The target is a ribonuclease P protein component from Muribaculaceae: MDYKLSKDEKLTSRTAIERLFDEGKSIMAFPLRAAYRLRPCGEHPVQFLISIPKKRIRKAVGRVTLRRRTREAYRLARRELLLPALEQHGIGVDIAFVYLDSTPVPYSVISEKMNHLLTRIAQEAAEQQLPDNKEESK

The starting design is an 80-residue minibinder: NEEEIKKDLKEFIEEAREVLKEMEESGGGDKEVNKKMKELLNEYFDIDAEKDGYSDEAVLALLKLLLKIVEQELEEMEEQ

Predicted starting complex, target first:
């Protein structure tokens, strides 16, 4: 099933990160902010990273837990809330999730905010048609 | 609290801008500046460039991206 995440879904490409800086949009669903950029669908419809502030969440176990909760919330929600719109329109997305609170929040809050973020990105993907990105020989 | 969050964001912004200025002045490829960028990402965002799979070029791009995100967050907080 598509609930498992692979290392290939991690956003590490310099070029992709630079384009996210240059062209990305932002959505806040406190305590999460998503910076994201729609692109033609590639080999992986979504690539993302998760950034957790160290100065405000000082215990490593808290940061590990929060990163795991955020990744799990994405993993469970993507199949229903994001991937169908991306696949239907031939669109992919690069996302930076940034945690901006000073304390860890419960999973239920992270899940609610992740659902909001993915729904908003999916709505934009459905409304914004990229230039023809279907395979064209020649 | 909100005031301490703003202070932390301002500290990151100041340090990131200084390191990025040093990167521009060195013309890139300076090992000490690259190390400072990696340390800043680790200090503020718990990013370990080697373990997380970021090349030196990706580290620069990521620092710029996070700086922009933090600047936007601070601006929105101050508009309230």
């Amino acid at each position: 099933m598509d609930y498992k995440l692979s290392k290939d879904e991690k956003l590490t490409s310099r070029t992709a990160i630079e384009r996210l800086f240059d062209e990305g949009k932002s959505i806040m669903a406190f305590p999460l902010r998503a910076a994201y950029r729609l692109r033609p669908c590639g080999e992986h419809p979504v690539q993302f990273l998760i950034s957790i502030p160290k100065k405000r969440i000082r215990k490593a176990v808290g940061r590990v837990t929060l990163r795991r909760r955020t990744r799990e919330a994405y993993r469970l929600a993507r199949r229903e809330l994001l991937l169908p719109a991306l696949e239907q329109h031939g669109i992919g997305v690069d996302i930076a999730f940034v945690y901006l609170d000073s304390t860890p929040v419960p999973y239920s809050v992270i899940s609610e905010k992740m659902n909001h973020l993915l729904t908003r990105i999916a709505q934009e993907a459905a409304e914004q048609q990229l230039p023809d990105n279907k395979e064209e020989s020649k | 609290n909100e005031e301490e969050i703003k202070k932390d964001l301002k500290e990151f912004i100041e340090e990131a801008r200084e390191v990025l200025k040093e990167m521009e002045e060195s013309g890139g490829g300076d090992k000490e500046v690259n190390k400072k960028m990696k340390e800043l990402l680790n200090e503020y965002f718990d990013i370990d460039a080697e373990k997380d799979g970021y090349s030196d070029e990706a580290v620069l791009a990521l620092l710029k991206l996070l700086l922009k995100i933090v600047e936007q967050e601070l601006e929105e907080m101050e508009e309230q």

The binder's third helix lies across the target's helical residues Arg14, Ile17, Leu20 and Phe21 and reaches strands carrying Arg33, Ala35 and Val98. Its first two helices meet the target's basic loop at Lys54, Lys55 and Arg56. Every structure and outcome here is computed, not measured. Each round applies swaps to the working design, the best so far.

Assuming the variant with L9Q and L66N were built, would it bind better than the starting design? Probably not; they are predicted to be even. Binder position 9 only brushes the target's Arg56, and position 66 its Ser51, before and after. Neither leucine seems to contribute much, so the starting design stays.

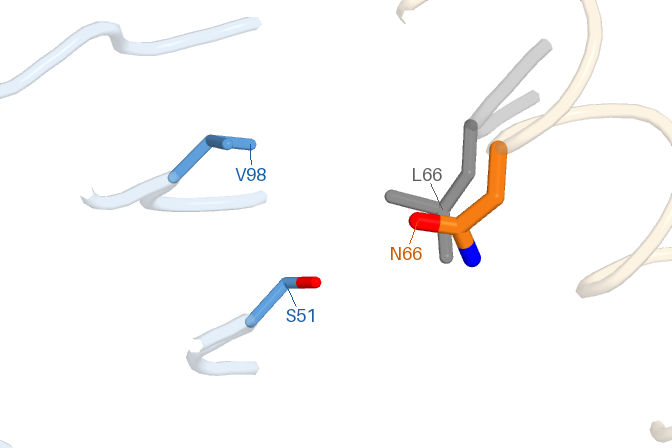
L66N beside target Ser51 and Val98, with the old side chain gray, the new one orange and target residues blue. These views use one predicted model apiece and draw its polar contacts as dashes; a bond that most other predictions lack is treated as absent in the text.

What consequence do I5Q, Y54Q and K68Y have for binding? It is predicted to become much weaker. The original binder residues touch the target at Arg56 (Ile5), Thr12 and Ile17 (Tyr54), and Phe21 (Lys68). The variant cannot be placed reliably, so lost hydrophobic contact is only a plausible cause.

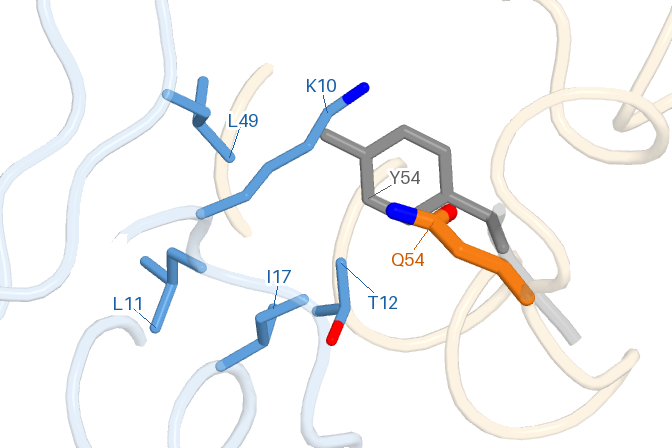
Y54Q near target Thr12 and Ile17.

Which binds more tightly, the variant with E25A and L66F or the working design? The variant, by a wide predicted margin, and both swaps carry forward. Binder position 25 has no lasting target contact either way. Phe66 rests against the target's Ser51 and Val98, which leucine hardly reached, so the larger ring probably fills spare room over the strands. The binder's Phe45 backbone also gains a hydrogen bond to that serine.

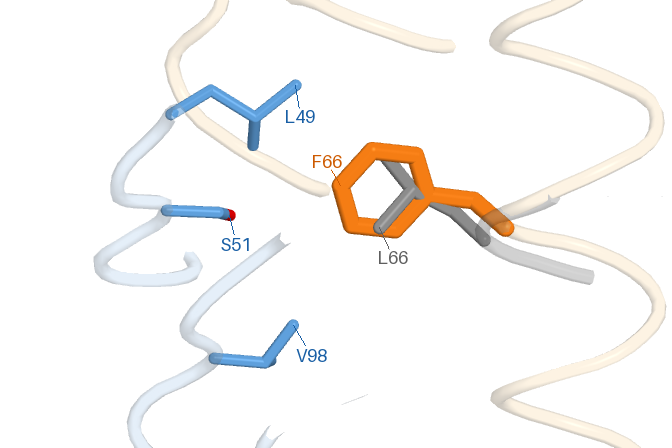
L66F with target Leu49, Ser51 and Val98.

Do F66L and E73D leave binding unchanged? No, predicted binding drops sharply. The binder's Leu66 only grazes the target's Ser51 and misses Val98, while position 73 moves its salt bridge from the target's Arg56 to Arg33. Losing the ring is the likelier cause, though it is not tested alone.

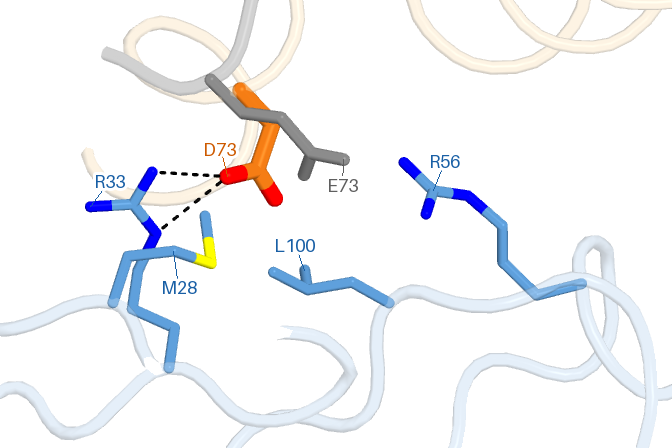
E73D with target Arg33 and Arg56.

If built, would the variant with E43L, D46S and F66L beat the working design? Probably not; it is predicted to fall far short. Binder position 43 loses its salt bridge to the target's Lys55. Position 46 trades salt bridges with the target's Arg63 and Arg67 for hydrogen bonds to Arg63 and the Ile52 backbone. Leucine at 66 again makes scant contact, which adds to the case for phenylalanine.

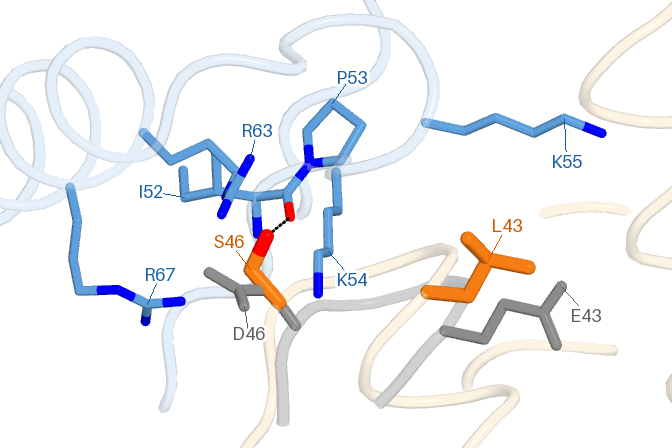
D46S and E43L near target Ile52, Lys55, Arg63 and Arg67.

What do D46G, E73Y and E75A do to binding? It is predicted to strengthen, and all three join the working design. The binder's Gly46 gives up the aspartate's salt bridges, but its backbone hydrogen-bonds to the target's Arg67 and Ile52 backbone; glycine's flexibility may allow this close approach. Tyr73 exchanges a salt bridge with the target's Arg56 for contact with Met28, Arg33 and Leu100, a surface suited to a broad ring. Binder position 75 stays off the interface. The credit cannot be divided.

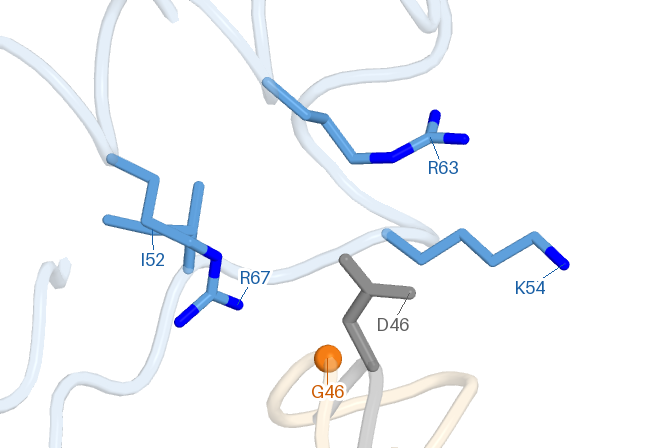
D46G with target Ile52, Arg63 and Arg67.

Compare the variant carrying I5S, K6M and F45A with the working design: which binds more tightly? The working design is predicted to. The binder's Ile5 now lies against the target's Phe30 and Asp101, and serine abandons both for a backbone hydrogen bond to Arg56. The new Met6 only skims that arginine. Ala45 keeps the backbone bonds to the target's Ser51 and Ile52, so suspicion falls on position 5.

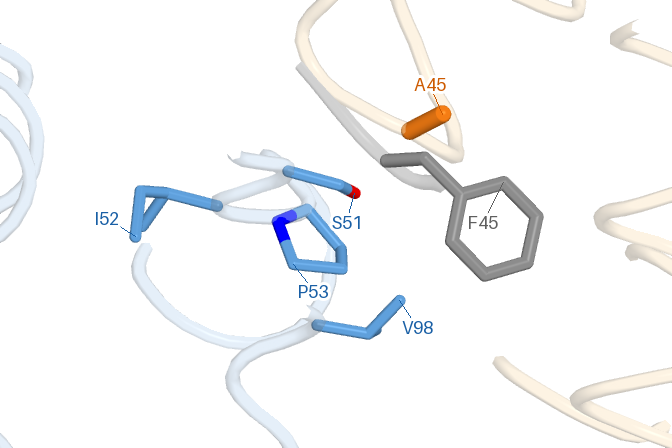
F45A beside target Ser51 and Ile52.

Is binding unchanged by E2K, I5S and F45A? No, it is predicted to go down. Binder position 2 makes no stable contact either way, and Ala45 retains its backbone bonds. Ser5 again bonds to the target's Arg56 in place of covering Phe30, while the binder's Asp8 loses its close fit against Arg56.

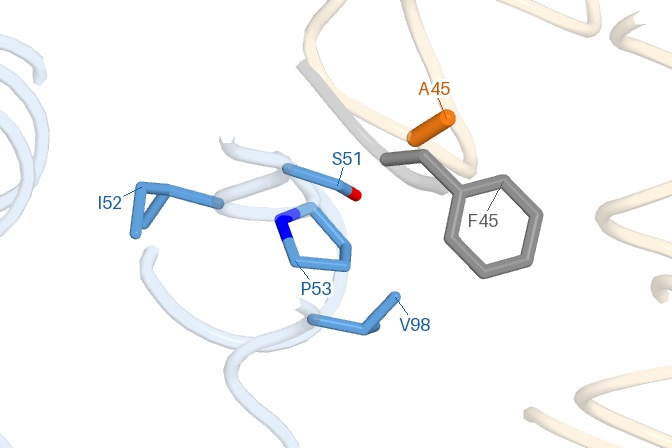
F45A near target Ser51, Ile52 and Pro53.

Would a binder built with E24A and E32A outdo the working design? Probably not; the prediction is a tie. Neither binder position engages the target as glutamate or alanine, so removing these charges appears to matter little.

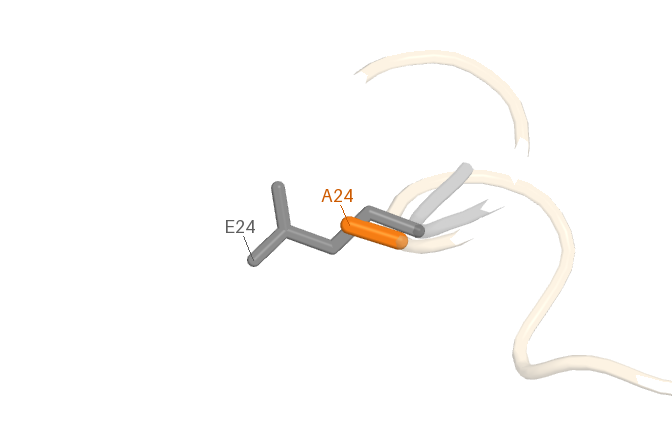
E24A, with no target residue close enough to draw.

How do I5Q, L65W and K68L affect binding? It is predicted to weaken greatly. The binder's Leu65 sits against the target's Ile17, Leu20 and Phe21, where tryptophan may be too bulky. The swaps also remove the isoleucine covering the target's Phe30 and the lysine bonded to its Phe21 backbone. With no dependable model of the complex, the cause stays open.

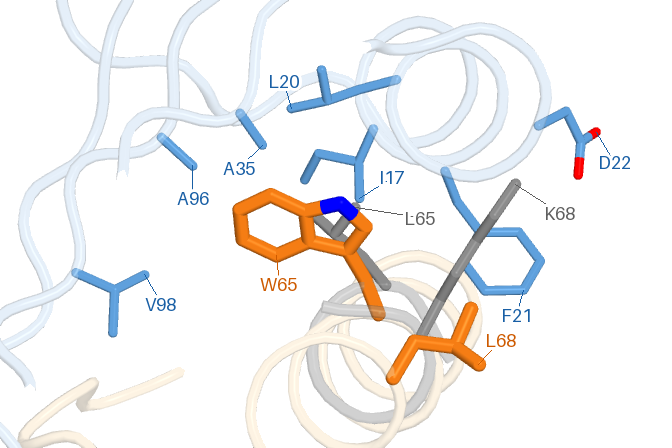
L65W and K68L near target Ile17, Leu20 and Phe21.

Between the working design and the variant with E32A, F45A and V70A, which binds more tightly? Neither; they are predicted to be equivalent, and the swaps are dropped. Binder positions 32 and 70 stay clear of the target. Ala45 loses the backbone bond to the target's Ile52 but keeps the one to Ser51. Since F45A is tolerated here, I5S probably explains the earlier losses when they appeared together.

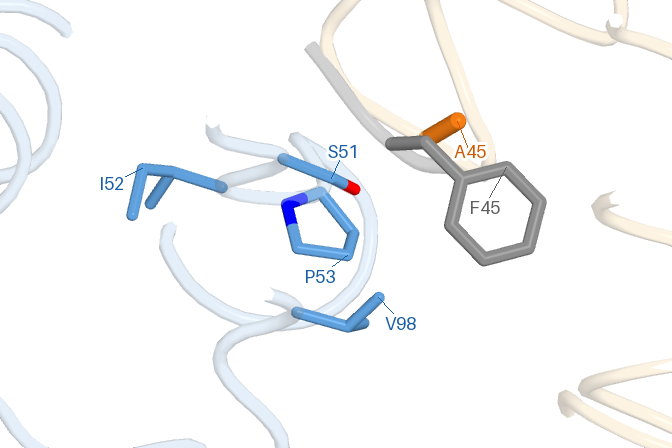
F45A with target Ser51, Ile52 and Val98.

Do Y44L, G46Y and A61L leave binding as it is? No, it is predicted to fall steeply. The binder's Leu44 loses tyrosine's hold on the target's Lys55, bonding to the Lys54 backbone instead. Tyr46 presses against the target's Ile52, Arg63 and Arg67 but forfeits the Ile52 backbone bond. Leu61 contacts the target's Arg14 and Glu18, whereas alanine met Ile17. Bulk at these close approaches may displace the binder, whose Ile5 also leaves the target's Phe30.

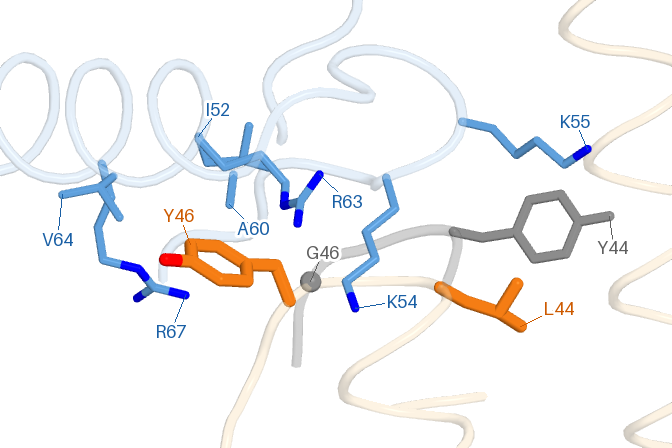
G46Y and Y44L near target Ile52, Lys55, Arg63 and Arg67.

Assuming it were made, would the variant with F45L and L65Y beat the working design? Probably not; it is predicted to be far weaker, and its placement is uncertain. Binder position 45 bonds through its backbone and has tolerated alanine. The likelier problem is position 65, where a larger, polar-tipped ring replaces the leucine fitted against the target's Ile17, Leu20 and Phe21.

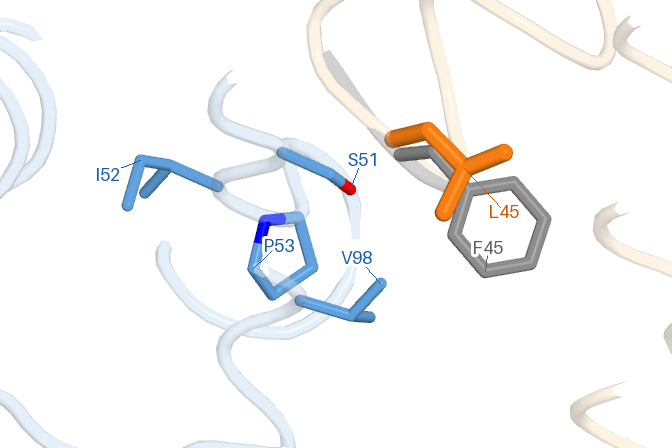
F45L overlaid on the earlier pose, beside target Ser51 and Ile52.

What follows for binding from A58L and L65R? It is predicted to become much weaker. The binder shifts, and its position 58 moves from the target's Arg14 to Ile17. Arg65 keeps contact with the target's Phe21 and forms a salt bridge with Asp22, but leaves Ile17 and Leu20. A charge pair seems a poor exchange for that hydrophobic fit, though the bulkier Leu58 may contribute.

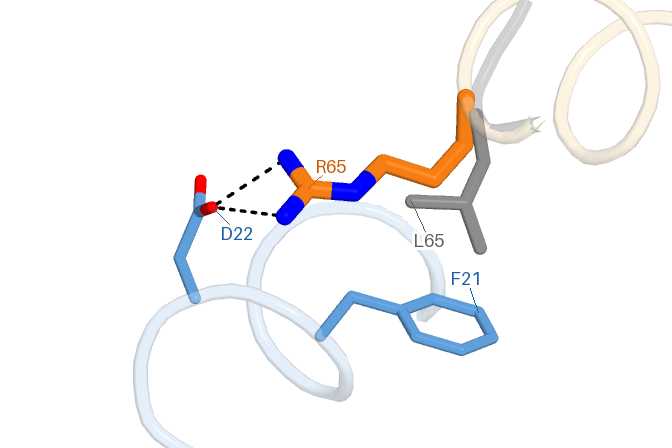
L65R with target Phe21 and Asp22, the old binder overlaid on the new pose.

Which holds the target more tightly, the variant with N1H, Y44Q and K68F or the working design? The working design, by prediction. The binder's His1 hydrogen-bonds to the target's Asp101 and Ser102, which asparagine only brushed. Gln44 bonds to the target's Arg56, giving up tyrosine's contact with Lys55. Phe68 touches the target's Phe21 and Lys25 but cannot make lysine's bond to the Phe21 backbone. Either loss could matter.

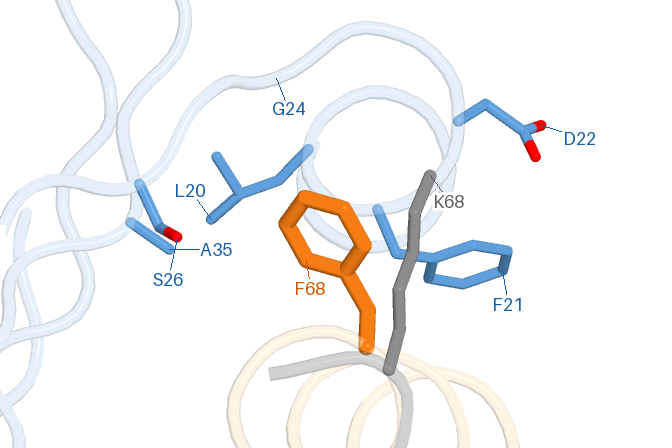
K68F near target Leu20, Phe21 and Asp22.

Does binding stay the same with N42L, F66W and I69K? No, a large drop is predicted, and no trustworthy pose emerges. Leucine cannot reproduce the binder's Asn42 hydrogen bond to the target's Lys54. Tryptophan may overfill the space by the target's Ser51 and Val98, and lysine brings charge to where isoleucine met its Ala35. Any of these could be responsible.

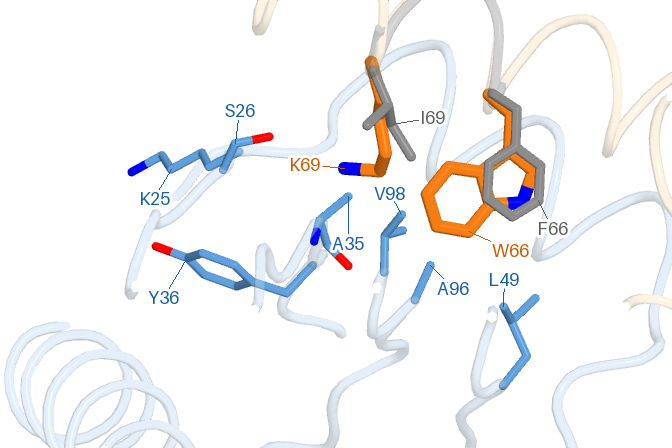
F66W and I69K overlaid on the earlier pose, near target Ala35, Leu49 and Val98.

Would the variant with E4K, L62I and K68F, if built, surpass the working design? Probably not; they are predicted to be level, and the working design stays. Binder position 4 loses only a faint contact with the target's Ser102, and Ile62 meets its Ile17 as leucine did. Phe68 stays against the target's Phe21 and reaches Gly24. Lysine's hydrogen bond thus looks dispensable, making Y44Q the stronger suspect in the earlier K68F variant.

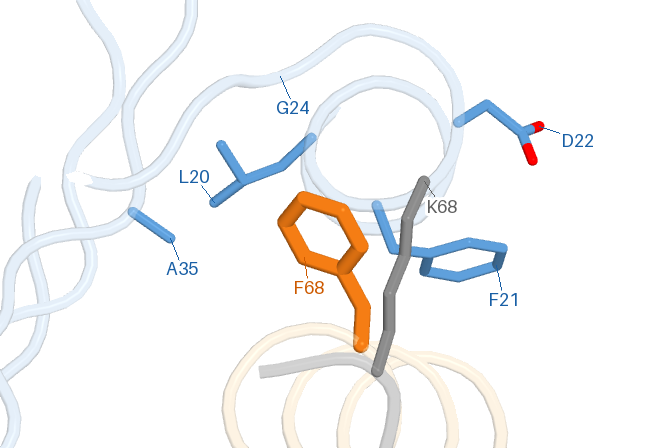
K68F near target Phe21 and Gly24.

The best design carries E25A, D46G, L66F, E73Y and E75A, and is predicted to bind far better than the start: NEEEIKKDLKEFIEEAREVLKEMEASGGGDKEVNKKMKELLNEYFGIDAEKDGYSDEAVLALLKLFLKIVEQYLAEMEEQ

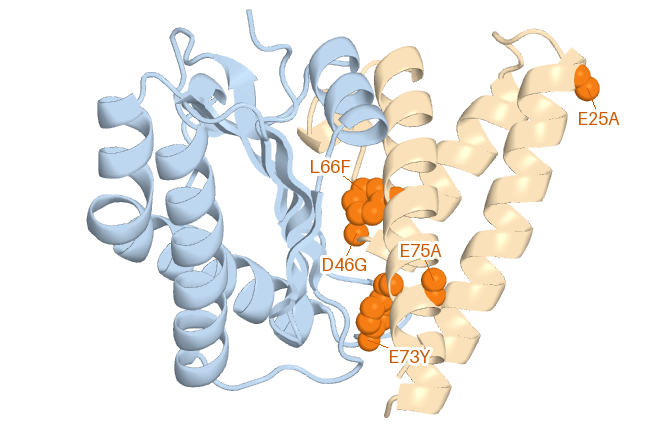
The final complex, with the target pale blue, the binder pale orange and changed side chains as orange spheres.

The predictions favor a well-fitted hydrophobic face on the binder's third helix: Leu65 against the target's Ile17, Leu20 and Phe21, Phe66 over Ser51 and Val98, and Tyr73 across Met28, Arg33 and Leu100. They also favor a hydrophobic residue at binder position 5 for the target's Phe30, Tyr44 against its Lys55, and a flexible Gly46 that bonds to its Ile52 through the backbone. Binder positions 45, 62 and 68 allow some variation.

They disfavor variants with large rings or charge at binder position 65, leucine or tryptophan in place of Phe66, polar residues at 5, or added bulk at 46, 58 and 61, although each was tried only alongside other swaps. Basic as this target is, the predictions suggest that close fit and backbone pairing can matter more than extra salt bridges.